Side-chain substitutions in an antibody Fv against bacterial prephenate dehydrogenase

The site considered here on bacterial prephenate dehydrogenase posed a problem of mixed chemistry. Acidic, basic and nonpolar side chains lay close together across helices and loops, so a binder had to cover hydrophobic surface while finding partners for the charges and backbone groups beside it. All structures and outcomes described here were computed, with each variant judged at its predicted interface, and none was measured.

Target sequence: MPHSHLIEQLKENLQLAYRQAIDADAKLDELKKAGHGKFTTIFTQDEGFTSRSNRFGPYVQELADEMTKLPRQGDGLAPALESFVRKLGVLLQTLQAFKSQAK

Starting Fv: VH: EVQLVQSGAEVKKPGESLKISCKGSGYTTYRVYVGWVRQMPGKGLEWMGIIHLAFGDTRYSPSFQGQVTISADKSITTAYLQWSSLKASDTAMYYCARYKKLLIAYFDHWGQGTLVTVSS VL: DIVMTQTPLSSPVTLGQPASISCRSSQSLLDEVGNNLLYWLQQRPGQPPRLLIYEADSRFSGVPDRFSGSGAGTDFTLKISRVEAEDVGVYYCMQTVQDPWTFGGGTKVEIK

A model of the two together, with the target as the first chain:
């Protein structure tokens, strides 16, 4: 299967993550106003993220930056895609879990 | 309801292998870690290491690196602590604990403990 | 490693009187987002540890309000406002800001 189809699917999922992160961060702002503002960093290094934030936006931005830096072809592409897919999956699943608990 | 149930007490001799388990229920493996903590007789608590249940990624305290193996089977929500060759100094109570990190990170549930006795 | 030093080692207390436990760390327990990653655990005789306080001063679900935590950076305190018989046990502070995660040596609370 050509990587170009996978990359387009990942871009679509990244855009979904961006929209969900905006909503999640807005909900975090509401919780802060209500006195629940002691949130820890969302992801750690063993989940592959280098950002250290208690908001979702910076993690979406990290993946967006990585998308623009993906190797076009060659030996580096497959490992980079595997890392990206894992990180994006963790992010989307975490956003879904937060949405379910934050209703 | 979240529960962590550890395998039963073990009496072993030096040089024997051992694998103890920590089976979770009432939760999914997503963003859940299991930590292992040793308590030697009459002593305090020592962090041994932690495992990400979904991905299997582990971190060890330097004091336990190379001394034990932490592993997991996410299909049955179970973490393991394993020795290839027990020593008398491994006699201790071993606890597992769930480390949950969604917005706030803490050990929110602890297993009942597994007593390991190693004597000749 | 971050060394966690608890005082006192033993705290005999009359029923209904307060107890205060100190935990000092060799390094700051603040994380990158400004939270103190300091936890208080209770271990009753013959039982596993249980969480009392997370992030220095936040009470875990189901923990009575006679337990309170305070402090920041390197200096932390657990207080029990009125000690009850069920509060007998060993109390530990714990940090998770840096690997290896480390515990204090424990403080035994007992009724005199």
């Amino acid at each position: 299967m050509p990587h170009s189809h996978l990359i387009e699917q990942l871009k679509e999922n990244l855009q979904l993550a961006y929209r969900q992160a905006i909503d999640a961060d807005a909900k975090l702002d509401e919780l802060k106003k209500a006195g629940h503002g002691k949130f820890t960093t969302i992801f750690t290094q063993d989940e592959g993220f280098t950002s250290r934030s208690n908001r979702f936006g910076p993690y979406v931005q990290e993946l967006a930056d990585e998308m623009t830096k993906l190797p076009r072809q060659g030996d580096g592409l497959a490992p980079a895609l595997e890392s990206f897919v894992r990180k994006l999956g963790v992010l989307l699943q975490t956003l879904q879990a937060f949405k379910s608990q934050a209703k | 309801e979240v529960q962590l149930v550890q395998s039963g007490a073990e009496v072993k001799k030096p040089g024997e292998s051992l694998k103890i388990s920590c089976k979770g229920s009432g939760y999914t493996t997503y963003r859940v870690y299991v930590g292992w903590v040793r308590q030697m007789p009459g002593k305090g608590l020592e962090w041994m290491g932690i495992i990400h249940l979904a991905f299997g990624d582990t971190r060890y305290s330097p004091s336990f690196q190379g001394q034990v193996t932490i592993s997991a089977d996410k299909s049955i929500t179970t973490a393991y602590l394993q020795w290839s060759s027990l020593k008398a100094s491994d006699t201790a109570m071993y606890y597992c604990a769930r480390y949950k990190k969604l917005l706030i990170a803490y050990f929110d549930h602890w297993g009942q403990g597994t007593l390991v006795t190693v004597s000749s | 490693d971050i060394v966690m030093t608890q005082t006192p080692l033993s705290s005999p207390v009359t029923l209904g009187q307060p107890a205060s436990i100190s935990c000092r760390s060799s390094q700051s327990l603040l994380d990158e987002v400004g939270n103190n990653l300091l936890y208080w655990l209770q271990q009753r005789p013959g039982q596993p540890p249980r969480l009392l306080i997370y992030e220095a001063d936040s009470r875990f679900s189901g923990v009575p309000d006679r337990f309170s935590g305070s402090g920041a950076g390197t200096d932390f305190t657990l207080k029990i406002s009125r000690v009850e018989a069920e509060d007998v046990g060993v109390y530990y502070c714990m940090q998770t800001v840096q690997d290896p995660w480390t515990f204090g040596g424990g403080t035994k609370v007992e009724i005199k």

Residues are numbered sequentially along each chain, without an antibody numbering scheme, and binder residues are labelled heavy or light.

1. The light L37->I variant was predicted to be about as good a binder as the starting design. In CDR-L1, the leucine had only grazed target T40, and the isoleucine made no lasting contact. Heavy Y33 also lost its hydrogen bond to target D46, at no evident cost. The starting design was retained.

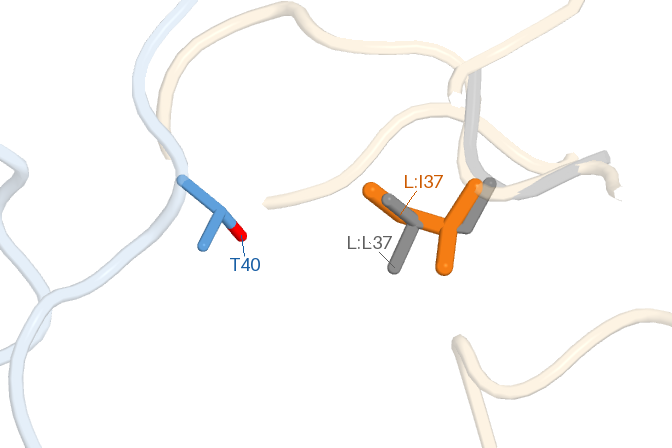
Light L37->I is shown with target T40, with the old side chain in gray, the new one in orange and the target in blue. Throughout, dashed lines are the polar contacts of just the one model drawn; only those that persist from model to model count as bonds in the text.

2. Heavy Y30->F + heavy D57->T yielded a binder predicted to grip the target more firmly than the starting design. In CDR-H1, phenylalanine gave up the tyrosine's hydrogen bonds to target V90 and T94 but still rested against Q93 and T94. In CDR-H2, threonine exchanged a salt bridge with target R86 for a hydrogen bond to the backbone of target D46. Heavy R31, Y33 and F55 gained contacts with target V90, T44 and E47, respectively. Removing a negative charge near the acidic target D46 and E47 may have helped, although neither substitution was tested alone. This variant became the best design so far.

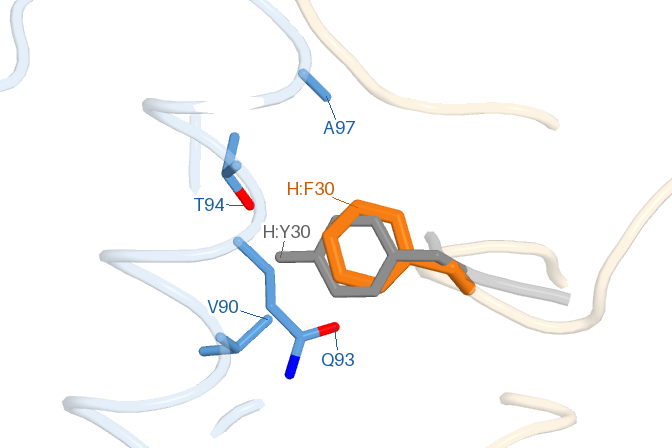
Heavy Y30->F is shown with target V90, Q93, T94 and A97.

3. Following heavy L103->V + heavy I104->D, the Fv was expected to bind about as tightly as the best design so far. The shorter valine in CDR-H3 lost target L28 but kept the packing against F39 and F98 and the main-chain hydrogen bond with T40. Aspartate replaced a glancing contact with hydrogen bonds to the backbone of target K38 and F39, a gain perhaps offset by the cost of desolvating its charge. Neither substitution was kept.

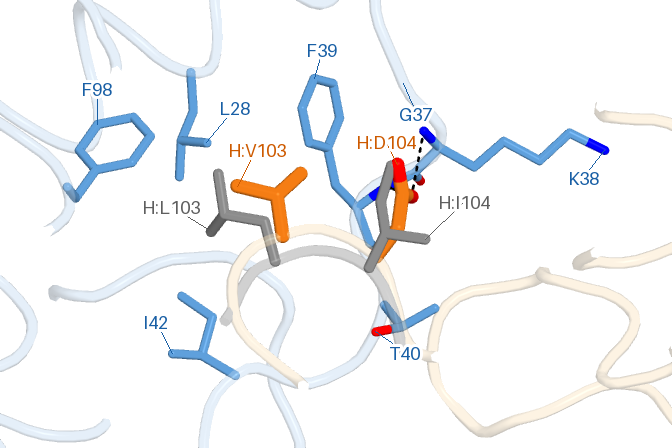
Heavy L103->V + heavy I104->D is shown with target L28, K38, F39, T40 and F98.

4. The heavy L102->I + light V33->E variant was predicted to be a far worse binder than the best design so far and was set aside. It could not be placed reliably on the target, so its contacts were unknown. Heavy L102 in CDR-H3 had been peripheral, whereas light V33 in CDR-L1 had nestled among target T40, T41, S53 and N54. A longer, charged side chain in that space was the likelier cause, though this remained an inference.

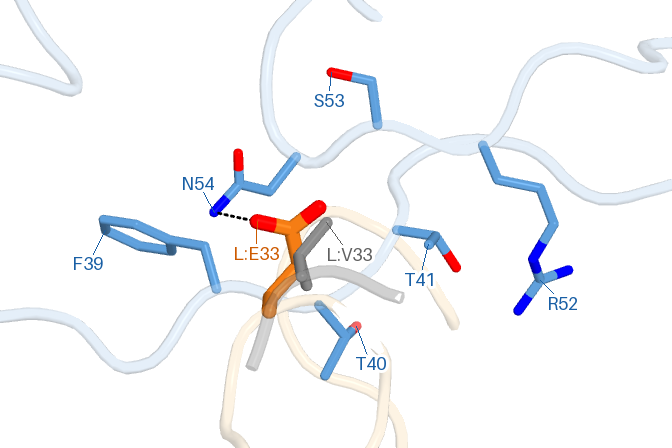
Light V33->E is shown with target T40, T41, R52, S53 and N54.

5. Light E55->W + light D57->E gave a binder whose computed grip was weaker than that of the best design so far. Both CDR-L2 residues had engaged target K38, light E55 through packing and a backbone hydrogen bond, and light D57 through a salt bridge. Tryptophan lay against target F39 and T40 instead, and the new glutamate found no stable partner despite preserving the charge. The release of K38 probably outweighed a new salt bridge between light E32 and target R52, and the pair was dropped.

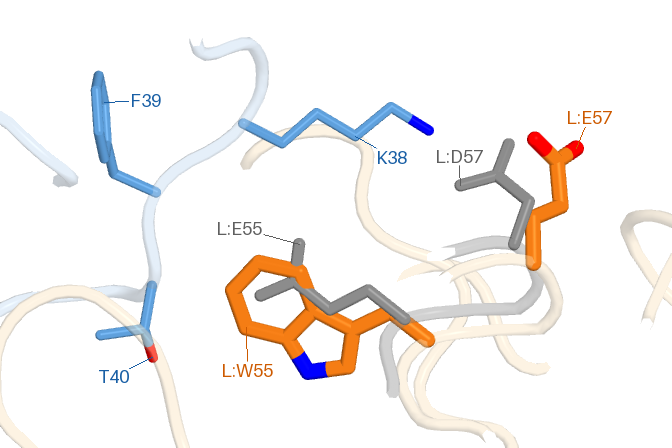
Light E55->W + light D57->E is shown with target K38, F39 and T40.

6. After heavy R31->A + heavy L102->V, the Fv was predicted to bind less tightly than the best design so far. The CDR-H1 arginine had formed a salt bridge with target E47, hydrogen-bonded to the backbone of I42 and lain along F43, V90 and T94. Alanine reached none of these, while heavy position 102 stayed marginal. Loss of the arginine was the most plausible explanation, although this round did not isolate it. The variant was not carried forward.

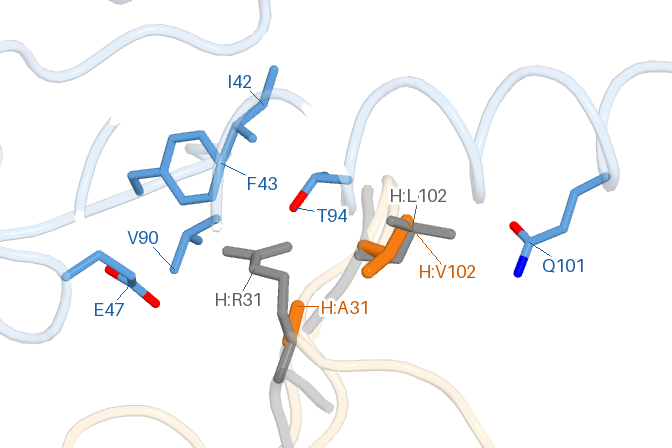
Heavy R31->A + heavy L102->V is shown with target I42, F43, E47, V90, T94 and Q101.

7. The heavy L103->N + light D31->H variant was modelled as a worse binder than the best design so far and was discarded. Asparagine preserved the main-chain bond with target T40 and the contacts with F39 and F98, and added a hydrogen bond to Q101, but it lost L28. Light position 31 in CDR-L1 only skimmed the target before and after. A polar amide may have been poorly suited to the hydrophobic pocket that leucine had occupied.

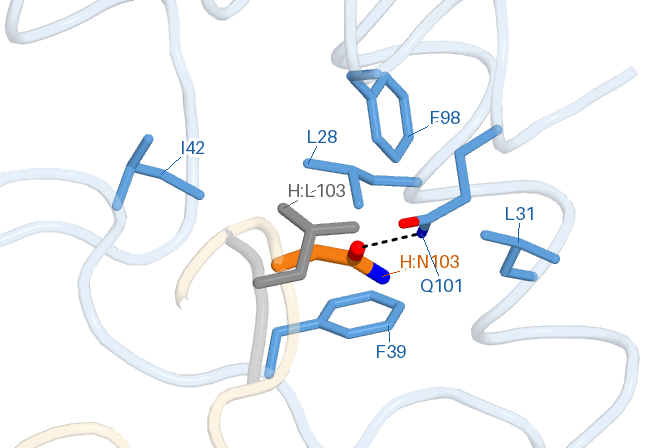
Heavy L103->N is shown with target L28, F39, F98 and Q101.

8. Heavy R31->Y + light D57->S produced a binder expected to hold the target far less firmly than the best design so far, and it was rejected. No trustworthy bound arrangement emerged. The substitutions removed the charged partners of target E47 and K38 together, which may have loosened both chains at once, but their separate shares could not be assigned.

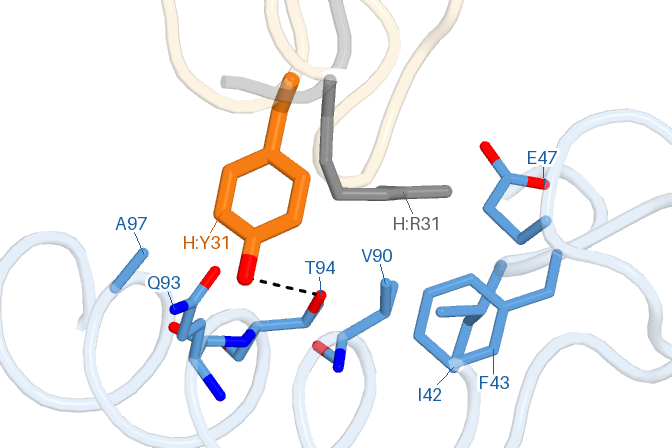
Heavy R31->Y is shown with target I42, F43, E47, V90 and T94.

9. Following heavy F30->L + heavy T57->R, predicted binding was about as tight as in the best design so far. Leucine kept the contact with target Q93 but not T94, and arginine leaned on target D46 where threonine had bonded to its backbone. No salt bridge formed with that aspartate, which may explain why the added positive charge brought no evident benefit. The pair was not adopted.

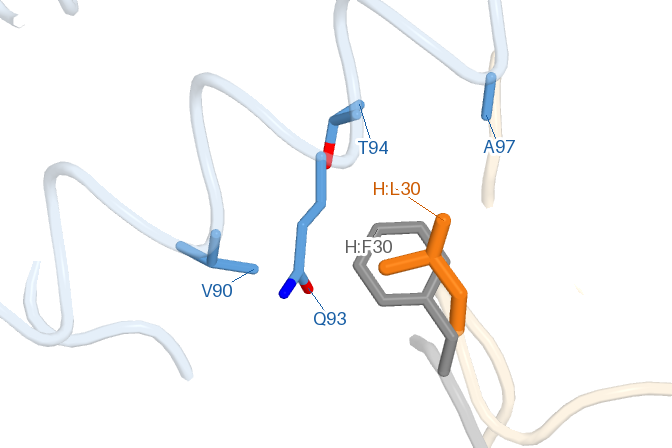
Heavy F30->L is shown with target V90, Q93, T94 and A97.

10. The heavy Y33->F + heavy K101->Y variant was computed to be about as good a binder as the best design so far. Lacking a hydroxyl, the CDR-H1 phenylalanine lost the hydrogen bonds to target T44 and D46 but still touched D46. The CDR-H3 tyrosine gave up lysine's bond to the backbone of target T41 and bonded to target E47, while heavy R31 lost its salt bridge to that glutamate and some of its packing. Gains and losses appeared to cancel, and neither substitution was retained.

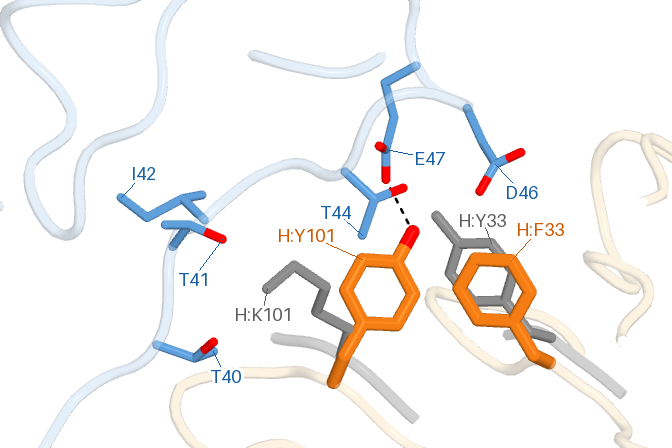
Heavy Y33->F + heavy K101->Y is shown with target T41, T44, D46 and E47.

11. Heavy L103->Y + light V33->A yielded a binder with a far weaker predicted grip than the best design so far. The complex was too uncertain for contacts to be read. Tyrosine may have been too large for the pocket of target L28, F39 and F98, and alanine too small to cover target T40, T41, S53 and N54. Either or both could have been responsible, and both were dropped.

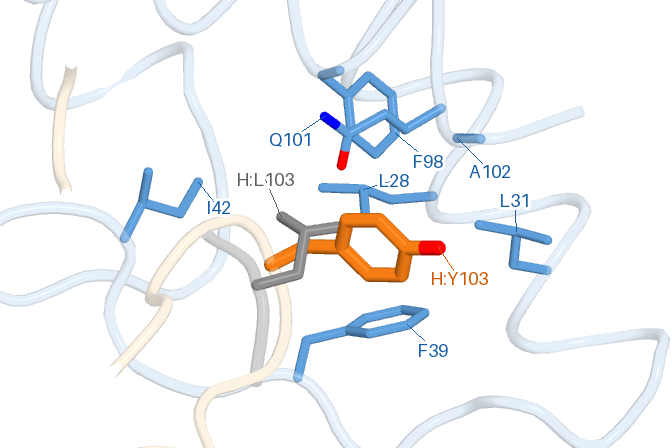
Heavy L103->Y is shown with target L28, L31, F39, I42 and F98.

12. After light S58->T, the Fv was expected to bind about as tightly as the best design so far. Serine and threonine alike only brushed target K38 from CDR-L2, so the extra methyl group presumably had little to act on. Serine was kept.

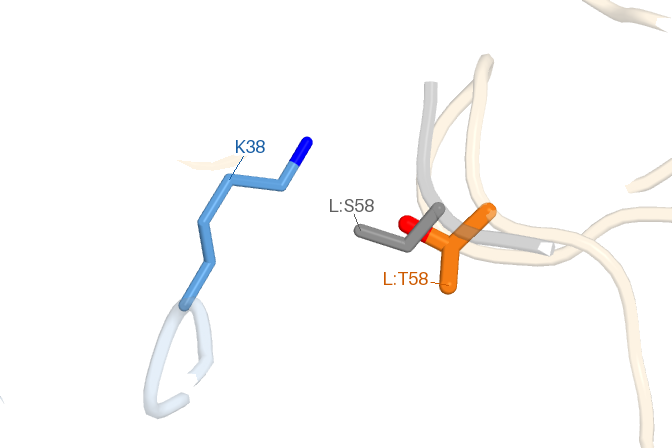
Light S58->T is shown with target K38.

13. The heavy L103->V variant was predicted to be roughly as good a binder as the best design so far. Like leucine, valine contacted target L28, F39 and F98 and held the main-chain bond with T40, and it also reached target F56. Read with rounds 3, 7 and 11, this suggested that the pocket preferred a medium-sized aliphatic side chain, with some latitude in shape. Leucine remained in place.

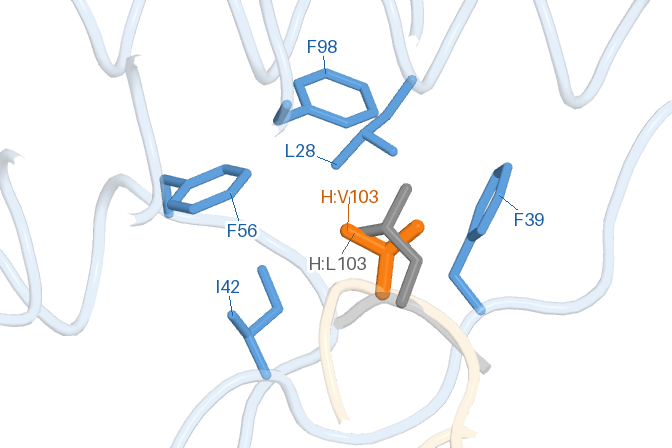
Heavy L103->V is shown with target L28, F39, I42, F56 and F98.

14. Heavy T57->K gave a binder modelled to grip about as firmly as the best design so far. Lysine moved the hydrogen bond from the backbone of target D46 to that of Q45 and lay against D46 without forming a salt bridge. As in round 9, a positive charge here seemed to offer no advantage over threonine, which was retained.

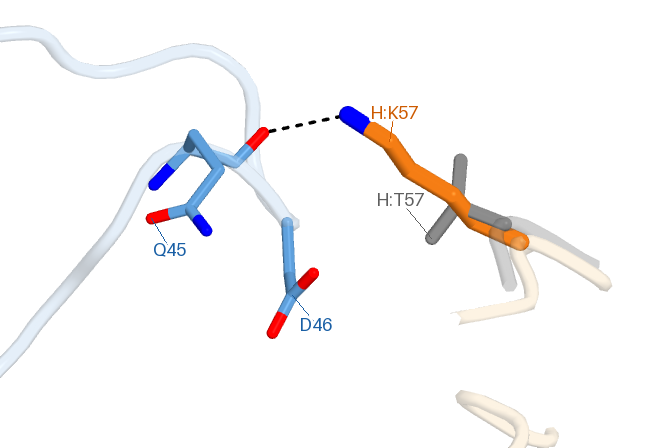
Heavy T57->K is shown with target Q45 and D46.

15. Following heavy K101->H + heavy I104->V, the Fv was predicted to bind more tightly than the best design so far. Histidine preserved lysine's hydrogen bond to the backbone of target T41, and valine, like isoleucine, made only faint contact near target K38 and T40. The contacts did not explain the gain, nor could it be credited to either substitution alone. Both were carried forward.

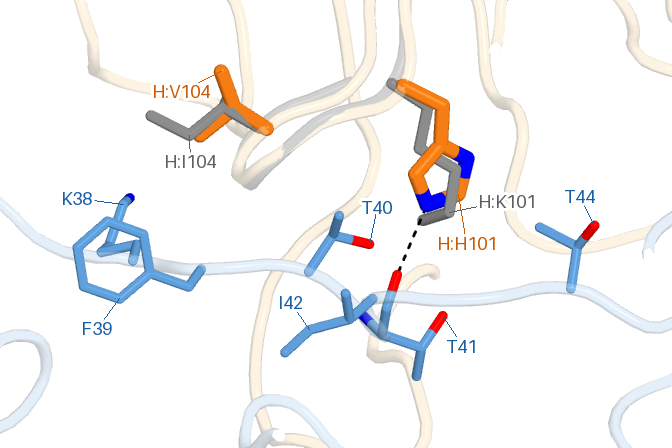
Heavy K101->H + heavy I104->V is shown with target K38, T40, T41 and T44.

16. The heavy A54->Q variant was predicted to be a better binder than the best design so far, and it was adopted. The CDR-H2 alanine had made no persistent contact, whereas the longer glutamine just reached target V90 and Q93. It may have extended the rim of the interface, although so slight a contact was an incomplete explanation.

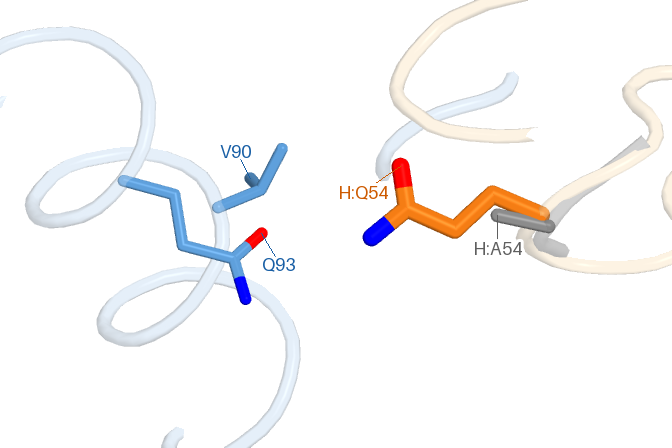
Heavy A54->Q is shown with target V90 and Q93.

The best design overall came from round 16 and carried heavy Y30->F + A54->Q + D57->T + K101->H + I104->V, with the light chain unchanged. It was predicted to bind far better than the starting design, and its interface was modelled with moderate confidence.

Final Fv: VH: EVQLVQSGAEVKKPGESLKISCKGSGYTTFRVYVGWVRQMPGKGLEWMGIIHLQFGTTRYSPSFQGQVTISADKSITTAYLQWSSLKASDTAMYYCARYKHLLVAYFDHWGQGTLVTVSS VL: DIVMTQTPLSSPVTLGQPASISCRSSQSLLDEVGNNLLYWLQQRPGQPPRLLIYEADSRFSGVPDRFSGSGAGTDFTLKISRVEAEDVGVYYCMQTVQDPWTFGGGTKVEIK

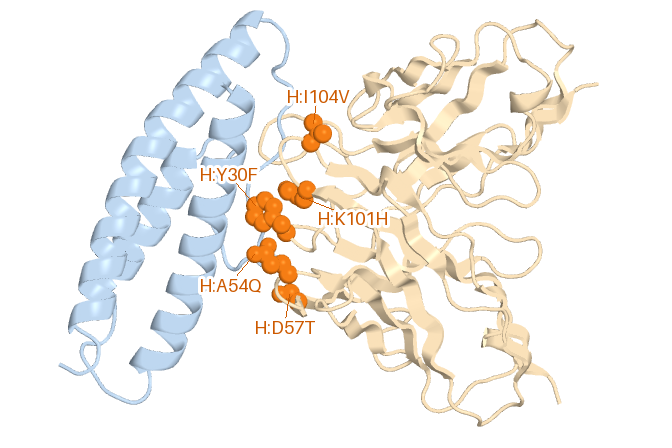
The whole final complex is shown with the target in pale blue, the binder in pale orange and the side chains that differ from the start as orange spheres.

Taken together, the predictions favored arginine at heavy 31 to pair with target E47, and leucine or valine at heavy 103 to sit against target F39 and F98 while its backbone bonded to T40. On the light chain they favored valine at 33 against the target loops, and E55 and D57 beside target K38. Much of this evidence came from paired substitutions. Heavy H52, F55 and R59 and light N35 also supported the modelled interface but were never varied.

Around these positions, the preferred combination had phenylalanine at heavy 30, glutamine at heavy 54, a non-acidic residue at heavy 57 beside target D46, and histidine at heavy 101 together with valine at heavy 104. The predictions disfavored variants that replaced heavy R31, put a polar or bulky residue at heavy 103, charged or shortened light V33, or left target K38 without its acidic partners.